Designing a nanobody against a DUF433 domain-containing protein

Our target was a DUF433 domain-containing protein. The site was a largely acidic helical surface with neighbouring loops, where hydrophobic side chains lay among the charges.

The target sequence: MNYRDIITIEPEKRGGKPCVRGLRITVYEVLEYLASDMTEAEILDDFPDLTREDLKACIAYAADRERRFMATPLSA

The starting binder, a 124-residue nanobody: EVQLLESGGGEVQPGGSLRLSCAASGFTLSYRLMSWYRQAPGKQREWVSYILFFGETEYAESVKGRFTISRDNAKNTLYLQMSSLRAEDTAVYYCAKLRVTDNDYRDEANVSVWGQGTLVTVKP

In silico complex, binder last:
């Protein structure tokens, strides 16, 4: 999945935090729900403007960012 | 089924304190956008406070510094600690579970579940 078509970063929105499709919903809010014990259906009930693809995009964004962080060795 | 049950209301003297409780069932409130609203007799219901996923809180200006919203995840319960109560705080207080939308978090349109309400009366 290419999250770049779904995840947006706008300087004037939410302090430049990554958001979903230009909405004011941040990736971080979605990831918090995904880290809970909630099912996907329960999460989507709490985010009526989002789809399953949007949730997957947030996960893909986080995974890509984590991969890039871990691929950069710490310097002494 | 998703339900919210408020308790802790009652009569109190001006300057007094009360703690309202809102027991949640059918969902885990520890990760949810939760709020308190109130409706005074003959008036429109108004937003009081909300608590976000990481515990960030906001308050209506009329209650800031006097009310504290919190939650106990182990008890699946939302609280509103009210202090320095005034006659204008007399109202039915409602616990609410909100959805996350493009609307402002204070907007009642976000509410997916209401509690039944608990009456707080501040005596003159």
């Amino acid at each position: 999945m290419n999250y770049r078509d779904i995840i947006t970063i706008e300087p004037e929105k939410r302090g430049g935090k990554p958001c979903v499709r230009g909405l004011r919903i941040t990736v971080y809010e979605v990831l918090e729900y995904l880290a809970s014990d909630m099912t996907e259906a329960e999460i989507l009930d709490d985010f009526p403007d989002l789809t399953r693809e949007d949730l997957k995009a947030c996960i893909a964004y986080a995974a890509d960012r984590e991969r890039r962080f871990m691929a950069t060795p710490l310097s002494a | 089924e998703v339900q919210l049950l408020e308790s802790g209301g009652g009569e109190v003297q001006p300057g007094g304190s009360l703690r309202l409780s809102c027991a949640a069932s059918g969902f885990t409130l520890s990760y949810r956008l939760m709020s308190w609203y109130r409706q005074a007799p003959g008036k429109q219901r108004e937003w009081v406070s909300y608590i976000l996923f990481f515990g960030e809180t906001e308050y209506a200006e009329s209650v800031k510094g006097r009310f504290t919203i919190s939650r106990d995840n182990a008890k699946n319960t939302l609280y509103l600690q009210m202090s320095s109560l005034r006659a204008e705080d007399t109202a039915v207080y409602y616990c609410a579970k909100l959805r996350v939308t493009d609307n402002d978090y204070r907007d009642e349109a976000n509410v997916s579940v209401w509690g039944q309400g608990t009456l707080v009366t501040v005596k003159p």

Every structure and change in binding described here was predicted, and none was measured. Residues are numbered sequentially along each chain, without an antibody scheme.

At the start, the binder's CDR1 and CDR2 loops lay against the target's E32, Y33, S36 and M38, while CDR3 followed target residues D45 to D49 and reached L23, R24 and E29. Each variant was made by substitution in the current lead, the best binder so far, and compared with it.

Variant 1. We began with R32→I/F54→Y/K97→H/T101→V. The binder's R32 and K97 both formed salt bridges with the target's D46, while F54 and T101 rested on target E32 and P48. The variant was predicted to bind worse. It could not be placed reliably, but removing two positive partners of one aspartate was a plausible cause.

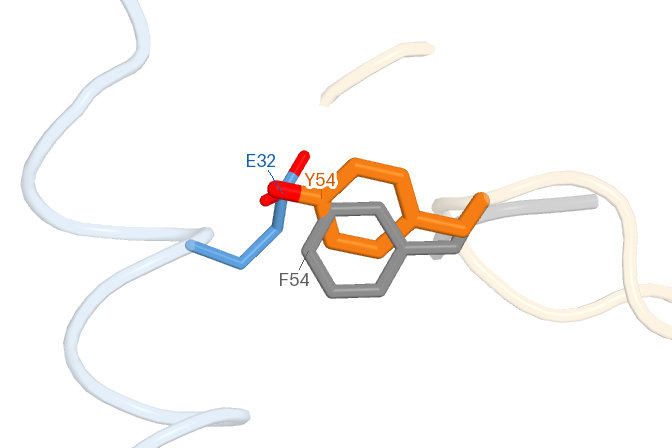
F54→Y near target E32, overlaid on the earlier pose, with the old side chain gray, the new one orange and the target blue. Dashes in these pictures mark polar contacts in a single prediction; a bond that most other predictions lack is treated as absent in the text.

Variant 2. F54→L changed only the CDR2 ring lying against the target's E32. Predicted binding was about the same, and the starting design stayed. Leucine made the same contact, suggesting that an aromatic ring was unnecessary there.

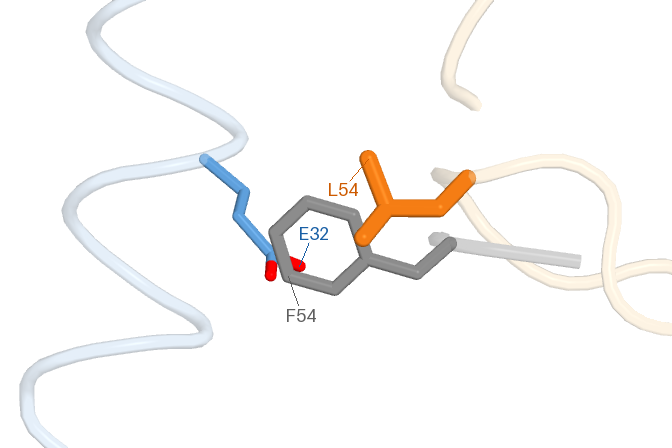
F54→L beside target E32.

Variant 3. Next came F54→L/E56→V/R99→V/Y105→R. In CDR2, F54 touched target E32 and E56 had no steady partner. In CDR3, R99 formed a salt bridge and a hydrogen bond with target D45, and Y105 hydrogen-bonded to target E29. This came out far ahead in the prediction and became the current lead. V99 gave up target D45 but still lay against D46 and P48. R105 formed a salt bridge with target E29 and a hydrogen bond to the backbone of target R24, despite the target's positive R14 nearby. Those bonds may explain the gain, although no variant isolated them.

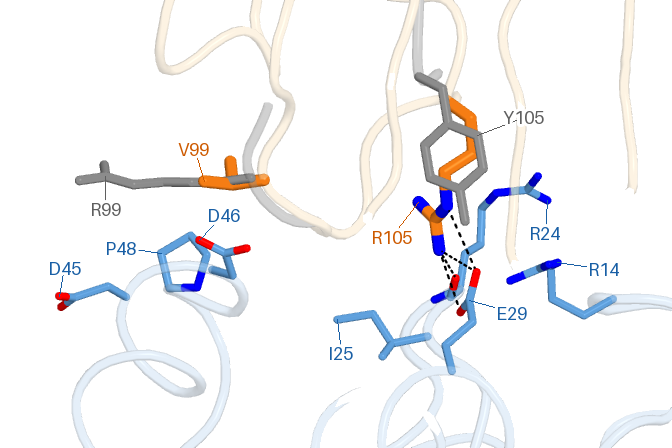
R99→V/Y105→R among target R14, R24, E29, D45, D46 and P48.

Variant 4. In F53→L/L98→V/V99→Y/R105→Y, the outgoing F53 covered target E29, E32 and Y33, L98 grazed target D46, and V99 and R105 made the contacts just described. Binding was predicted to be far worse. No dependable pose emerged, so the loss of arginine's pairing with target E29 was only a suspect.

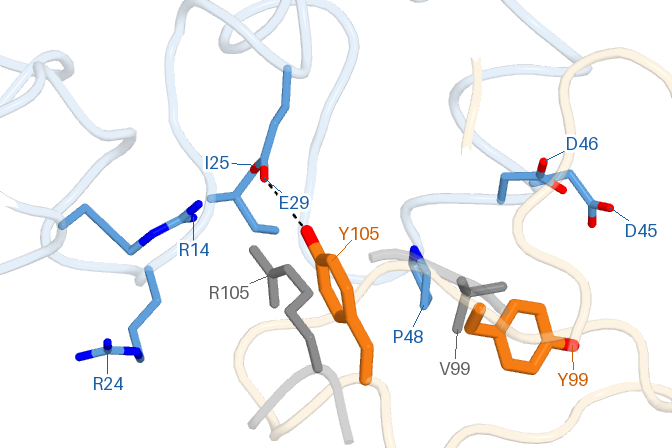
V99→Y/R105→Y with target R24, E29, D46 and P48.

Variant 5. F53→L alone replaced the CDR2 ring spanning target E29, E32 and Y33. It came out level in the prediction and was not kept. Leucine retained only the E32 contact, while the binder's V100 picked up target Y33, perhaps compensating.

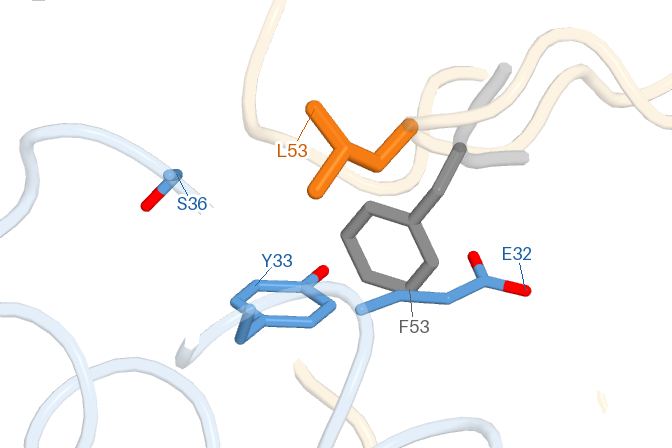
F53→L near target E32, Y33 and S36, with the old binder overlaid on the new pose.

Variant 6. R32→F exchanged the CDR1 arginine that lay against target Y33 and M38 and paired with D46. This single substitution was predicted to impair binding severely, and left no reliable pose. Phenylalanine offered bulk but neither charge nor side-chain hydrogen bonds, so the salt bridge was probably what mattered.

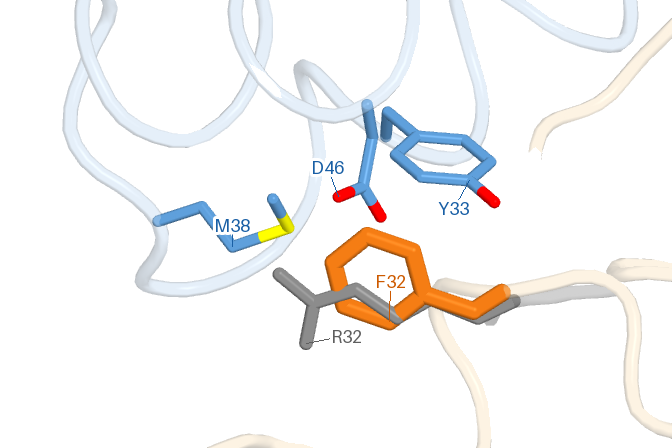
R32→F overlaid on the earlier pose, with target Y33, M38 and D46.

Variant 7. L52→Y altered a CDR2 residue with no steady hold on the target. The variant was predicted to bind better and became the current lead. Tyrosine only brushed target R14 and E29. A longer side chain with a polar tip might suit that charged patch, but such faint contacts did not fully explain the gain.

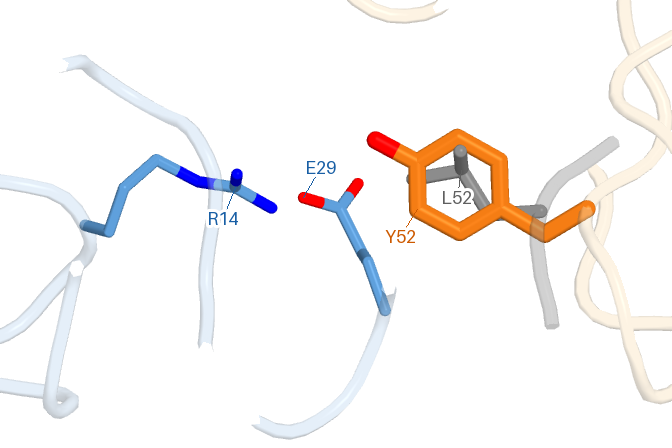
L52→Y near target R14 and E29.

Variant 8. Then came L54→Y/D104→S/R105→K. L54 rested on target E32, D104 had no stable partner, and R105 held target E29 and the R24 backbone. The combination fell far behind in the prediction. Y54 kept its contact and S104 made none, but K105 lost both of arginine's bonds. Positive charge alone seemed insufficient, perhaps because lysine lacks arginine's reach and broad hydrogen-bonding head.

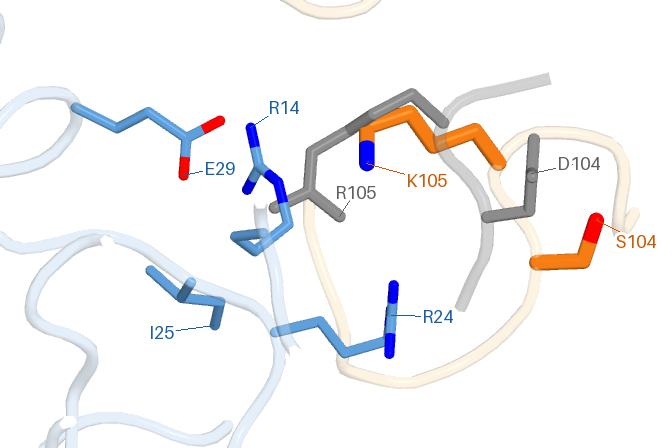
D104→S/R105→K with target R14, R24, I25 and E29.

Variant 9. F53→I/L54→Q/D102→Y/R105→Y changed two loops. F53 and L54 together covered target E29 and E32, D102 touched target L23 and bonded to the R24 backbone, and R105 paired with target E29. Predicted binding was much worse. I53 still packed against the helix, Q54 hydrogen-bonded to target E32, and Y102 met target G22, L23 and D49. However, Y105 had no steady partner and both bonds to the target's R24 backbone were gone, which probably outweighed the additions.

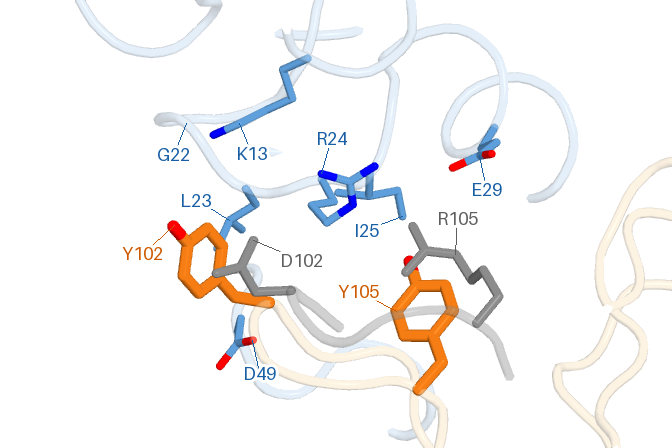
D102→Y/R105→Y among target G22, L23, R24, E29 and D49.

Variant 10. Of the residues replaced in F53→L/G55→D/R106→T, only F53 steadily touched the target, at E29 and E32. The set was predicted to improve binding and became the current lead. The binder's L53 and Y52 now both reached target Y33, and Y31 met target E32, although R105 lost its backbone hydrogen bond. Neither D55 nor T106 made steady contact. Since F53→L had been neutral earlier, they may have helped indirectly, or leucine may have fitted better beside Y52.

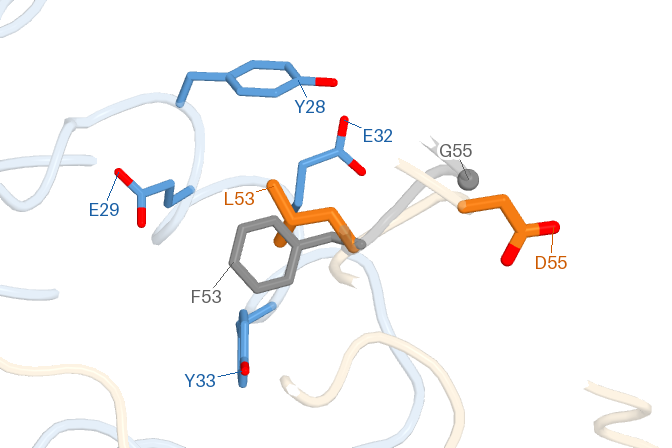
F53→L/G55→D near target Y28, E29, E32 and Y33.

Variant 11. We moved to Y31→F/L33→Q/Y52→I/L54→H. In CDR1, Y31 touched target E32 and S36, and L33 grazed target Y33. In CDR2, Y52 now hydrogen-bonded to target E29, and L54 lay on target E32. The variant came out behind in the prediction. F31 still met target S36 and Q33 remained marginal, but I52 lost contact and H54 scarcely reached the target, so a looser CDR2 was a likely cause.

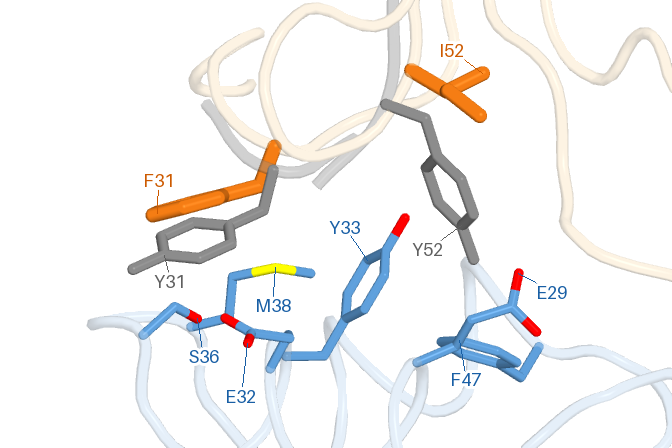
Y31→F/Y52→I with target E29, E32, Y33 and S36.

Variant 12. S30→D/L53→T/R105→L replaced a serine brushing target M38, a leucine covering target E29, E32 and Y33, and the arginine paired with E29. Together they were predicted to impair binding. D30 stayed peripheral, and T53 traded target Y33 for a hydrogen bond to E32. L105 made no steady contact, suggesting that relief from the target's like-charged R14 did not repay the lost salt bridge.

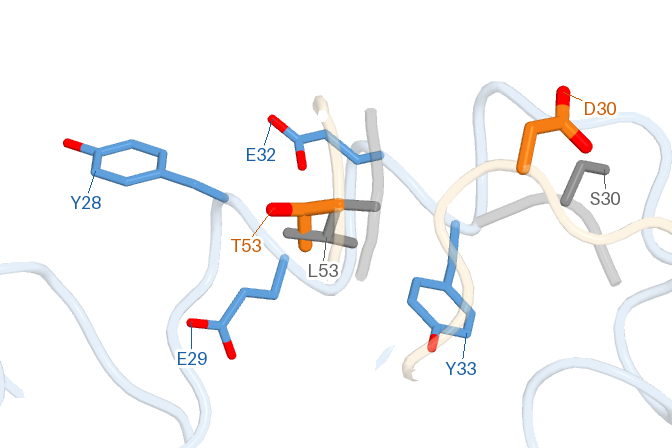
S30→D/L53→T with target Y28, E29, E32 and Y33.

Variant 13. In R32→K/L54→Y/V100→P, the outgoing R32 paired with target D46 and L54 touched target E32. V100 lay against target F47 and shared a backbone hydrogen bond with D46. The variant was predicted to bind far worse, with no trustworthy pose. Proline has no backbone NH and restricts loop shape, so it may have disrupted that bond, though lysine could also have contributed.

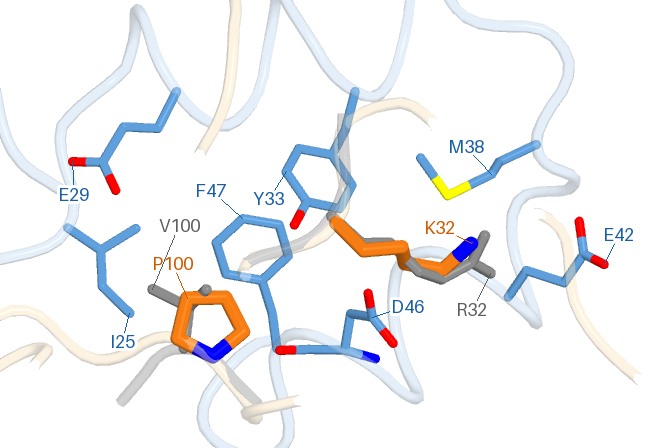
R32→K/V100→P overlaid on the earlier pose, with target Y33, M38, D46 and F47.

Variant 14. Y31→H/L98→V/V99→Y/R105→Y followed. Y31 lay on target E32 and S36, L98 had no steady contact, V99 touched target D46 and P48, and R105 paired with target E29. The prediction put this far behind. H31 only skimmed the target, Y99 added target D45, and Y105 hydrogen-bonded to E29. Thinner CDR1 packing and a neutral bond in place of a salt bridge could both have cost it.

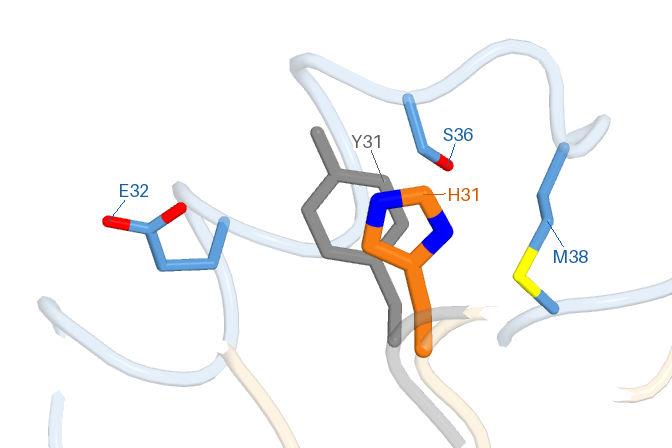
Y31→H near target E32, S36 and M38.

Variant 15. R32→Y/K97→Y/V100→L changed all three residues bonded to target D46, two through salt bridges and one through its backbone. They were predicted to impair binding greatly. No pose was reliable enough to inspect, but neutral tyrosines presumably left the aspartate's charge unmatched.

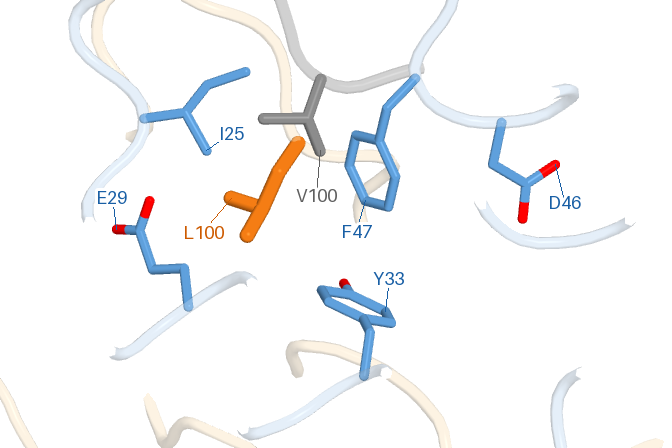
V100→L with target I25, Y33, D46 and F47.

Variant 16. With Y31→F/K97→R/V100→L/D102→W, the contacts involved were Y31 on target E32 and S36, K97 on target D46, V100 on target D46 and F47, and D102 on target L23 and R24. Predicted binding was far worse, and the binder's placement was uncertain. Three larger side chains may have crowded CDR3, but none could be blamed individually.

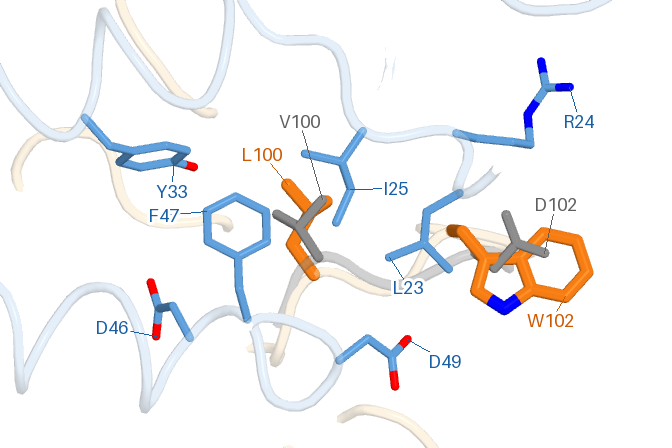
V100→L/D102→W among target L23, R24, D46 and F47.

Variant 17. R32→H/Y52→P/L53→I/K97→R altered both salt bridges to target D46 and two CDR2 residues covering target E29 and Y33. It came out far behind in the prediction. H32 kept only a hydrogen bond to target D46, and R97 had no steady contact despite its charge. P52 grazed target E32, and I53 retained only target Y33. Weakening both patches probably explained the drop.

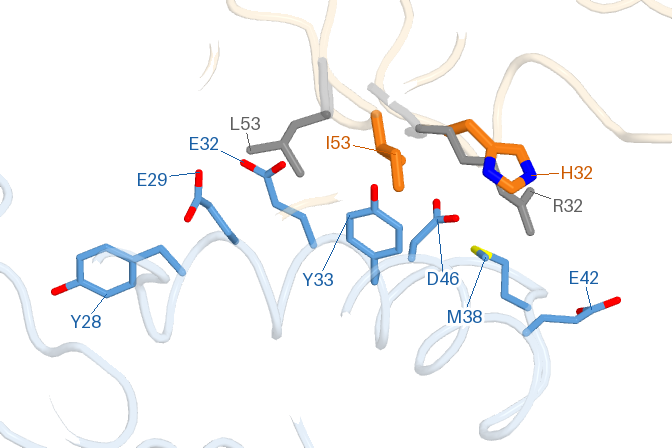
R32→H/L53→I with target E29, E32, Y33, M38 and D46.

The best design overall was variant 10, carrying L52→Y/F53→L/F54→L/G55→D/E56→V/R99→V/Y105→R/R106→T. It was predicted to bind far better than the start, with moderate confidence in its modelled interface.

Its sequence: EVQLLESGGGEVQPGGSLRLSCAASGFTLSYRLMSWYRQAPGKQREWVSYIYLLDVTEYAESVKGRFTISRDNAKNTLYLQMSSLRAEDTAVYYCAKLVVTDNDRTDEANVSVWGQGTLVTVKP

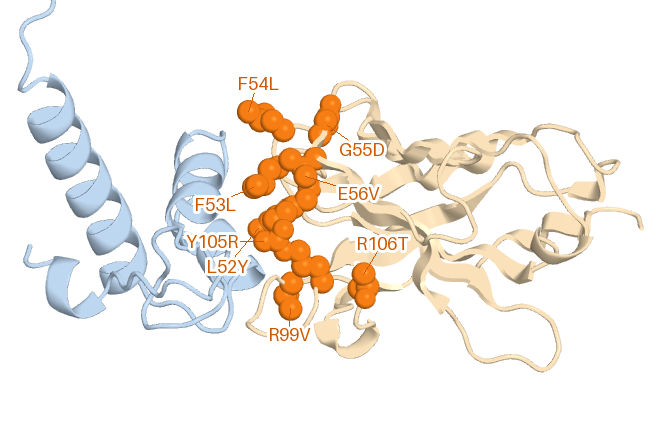
The final complex, with the target pale blue, the binder pale orange and side chains that differ from the start as orange spheres.

So what did this target want? The predictions favored well-placed positive charges, with binder R32 and K97 at target D46 and binder R105 at target E29. Only R32 was tested alone, but every variant that replaced any of the three fell behind, even those swapping lysine and arginine. Not every acid needed a positive partner, since the best design did without the salt bridge to target D45.

Around those charges, the predictions favored tyrosine at binder position 52, offering a hydroxyl to target E29 and a ring to Y33. Positions 53 and 54 suited hydrophobic side chains, with leucine serving about as well as phenylalanine. The binder's Y31, compact V99, V100 and T101, and hydrogen-bonding D102 completed the interface. The changes to avoid were removing those positive charges and, on the weaker evidence of combined substitutions, putting proline at position 100 or larger side chains at 99, 100 and 102.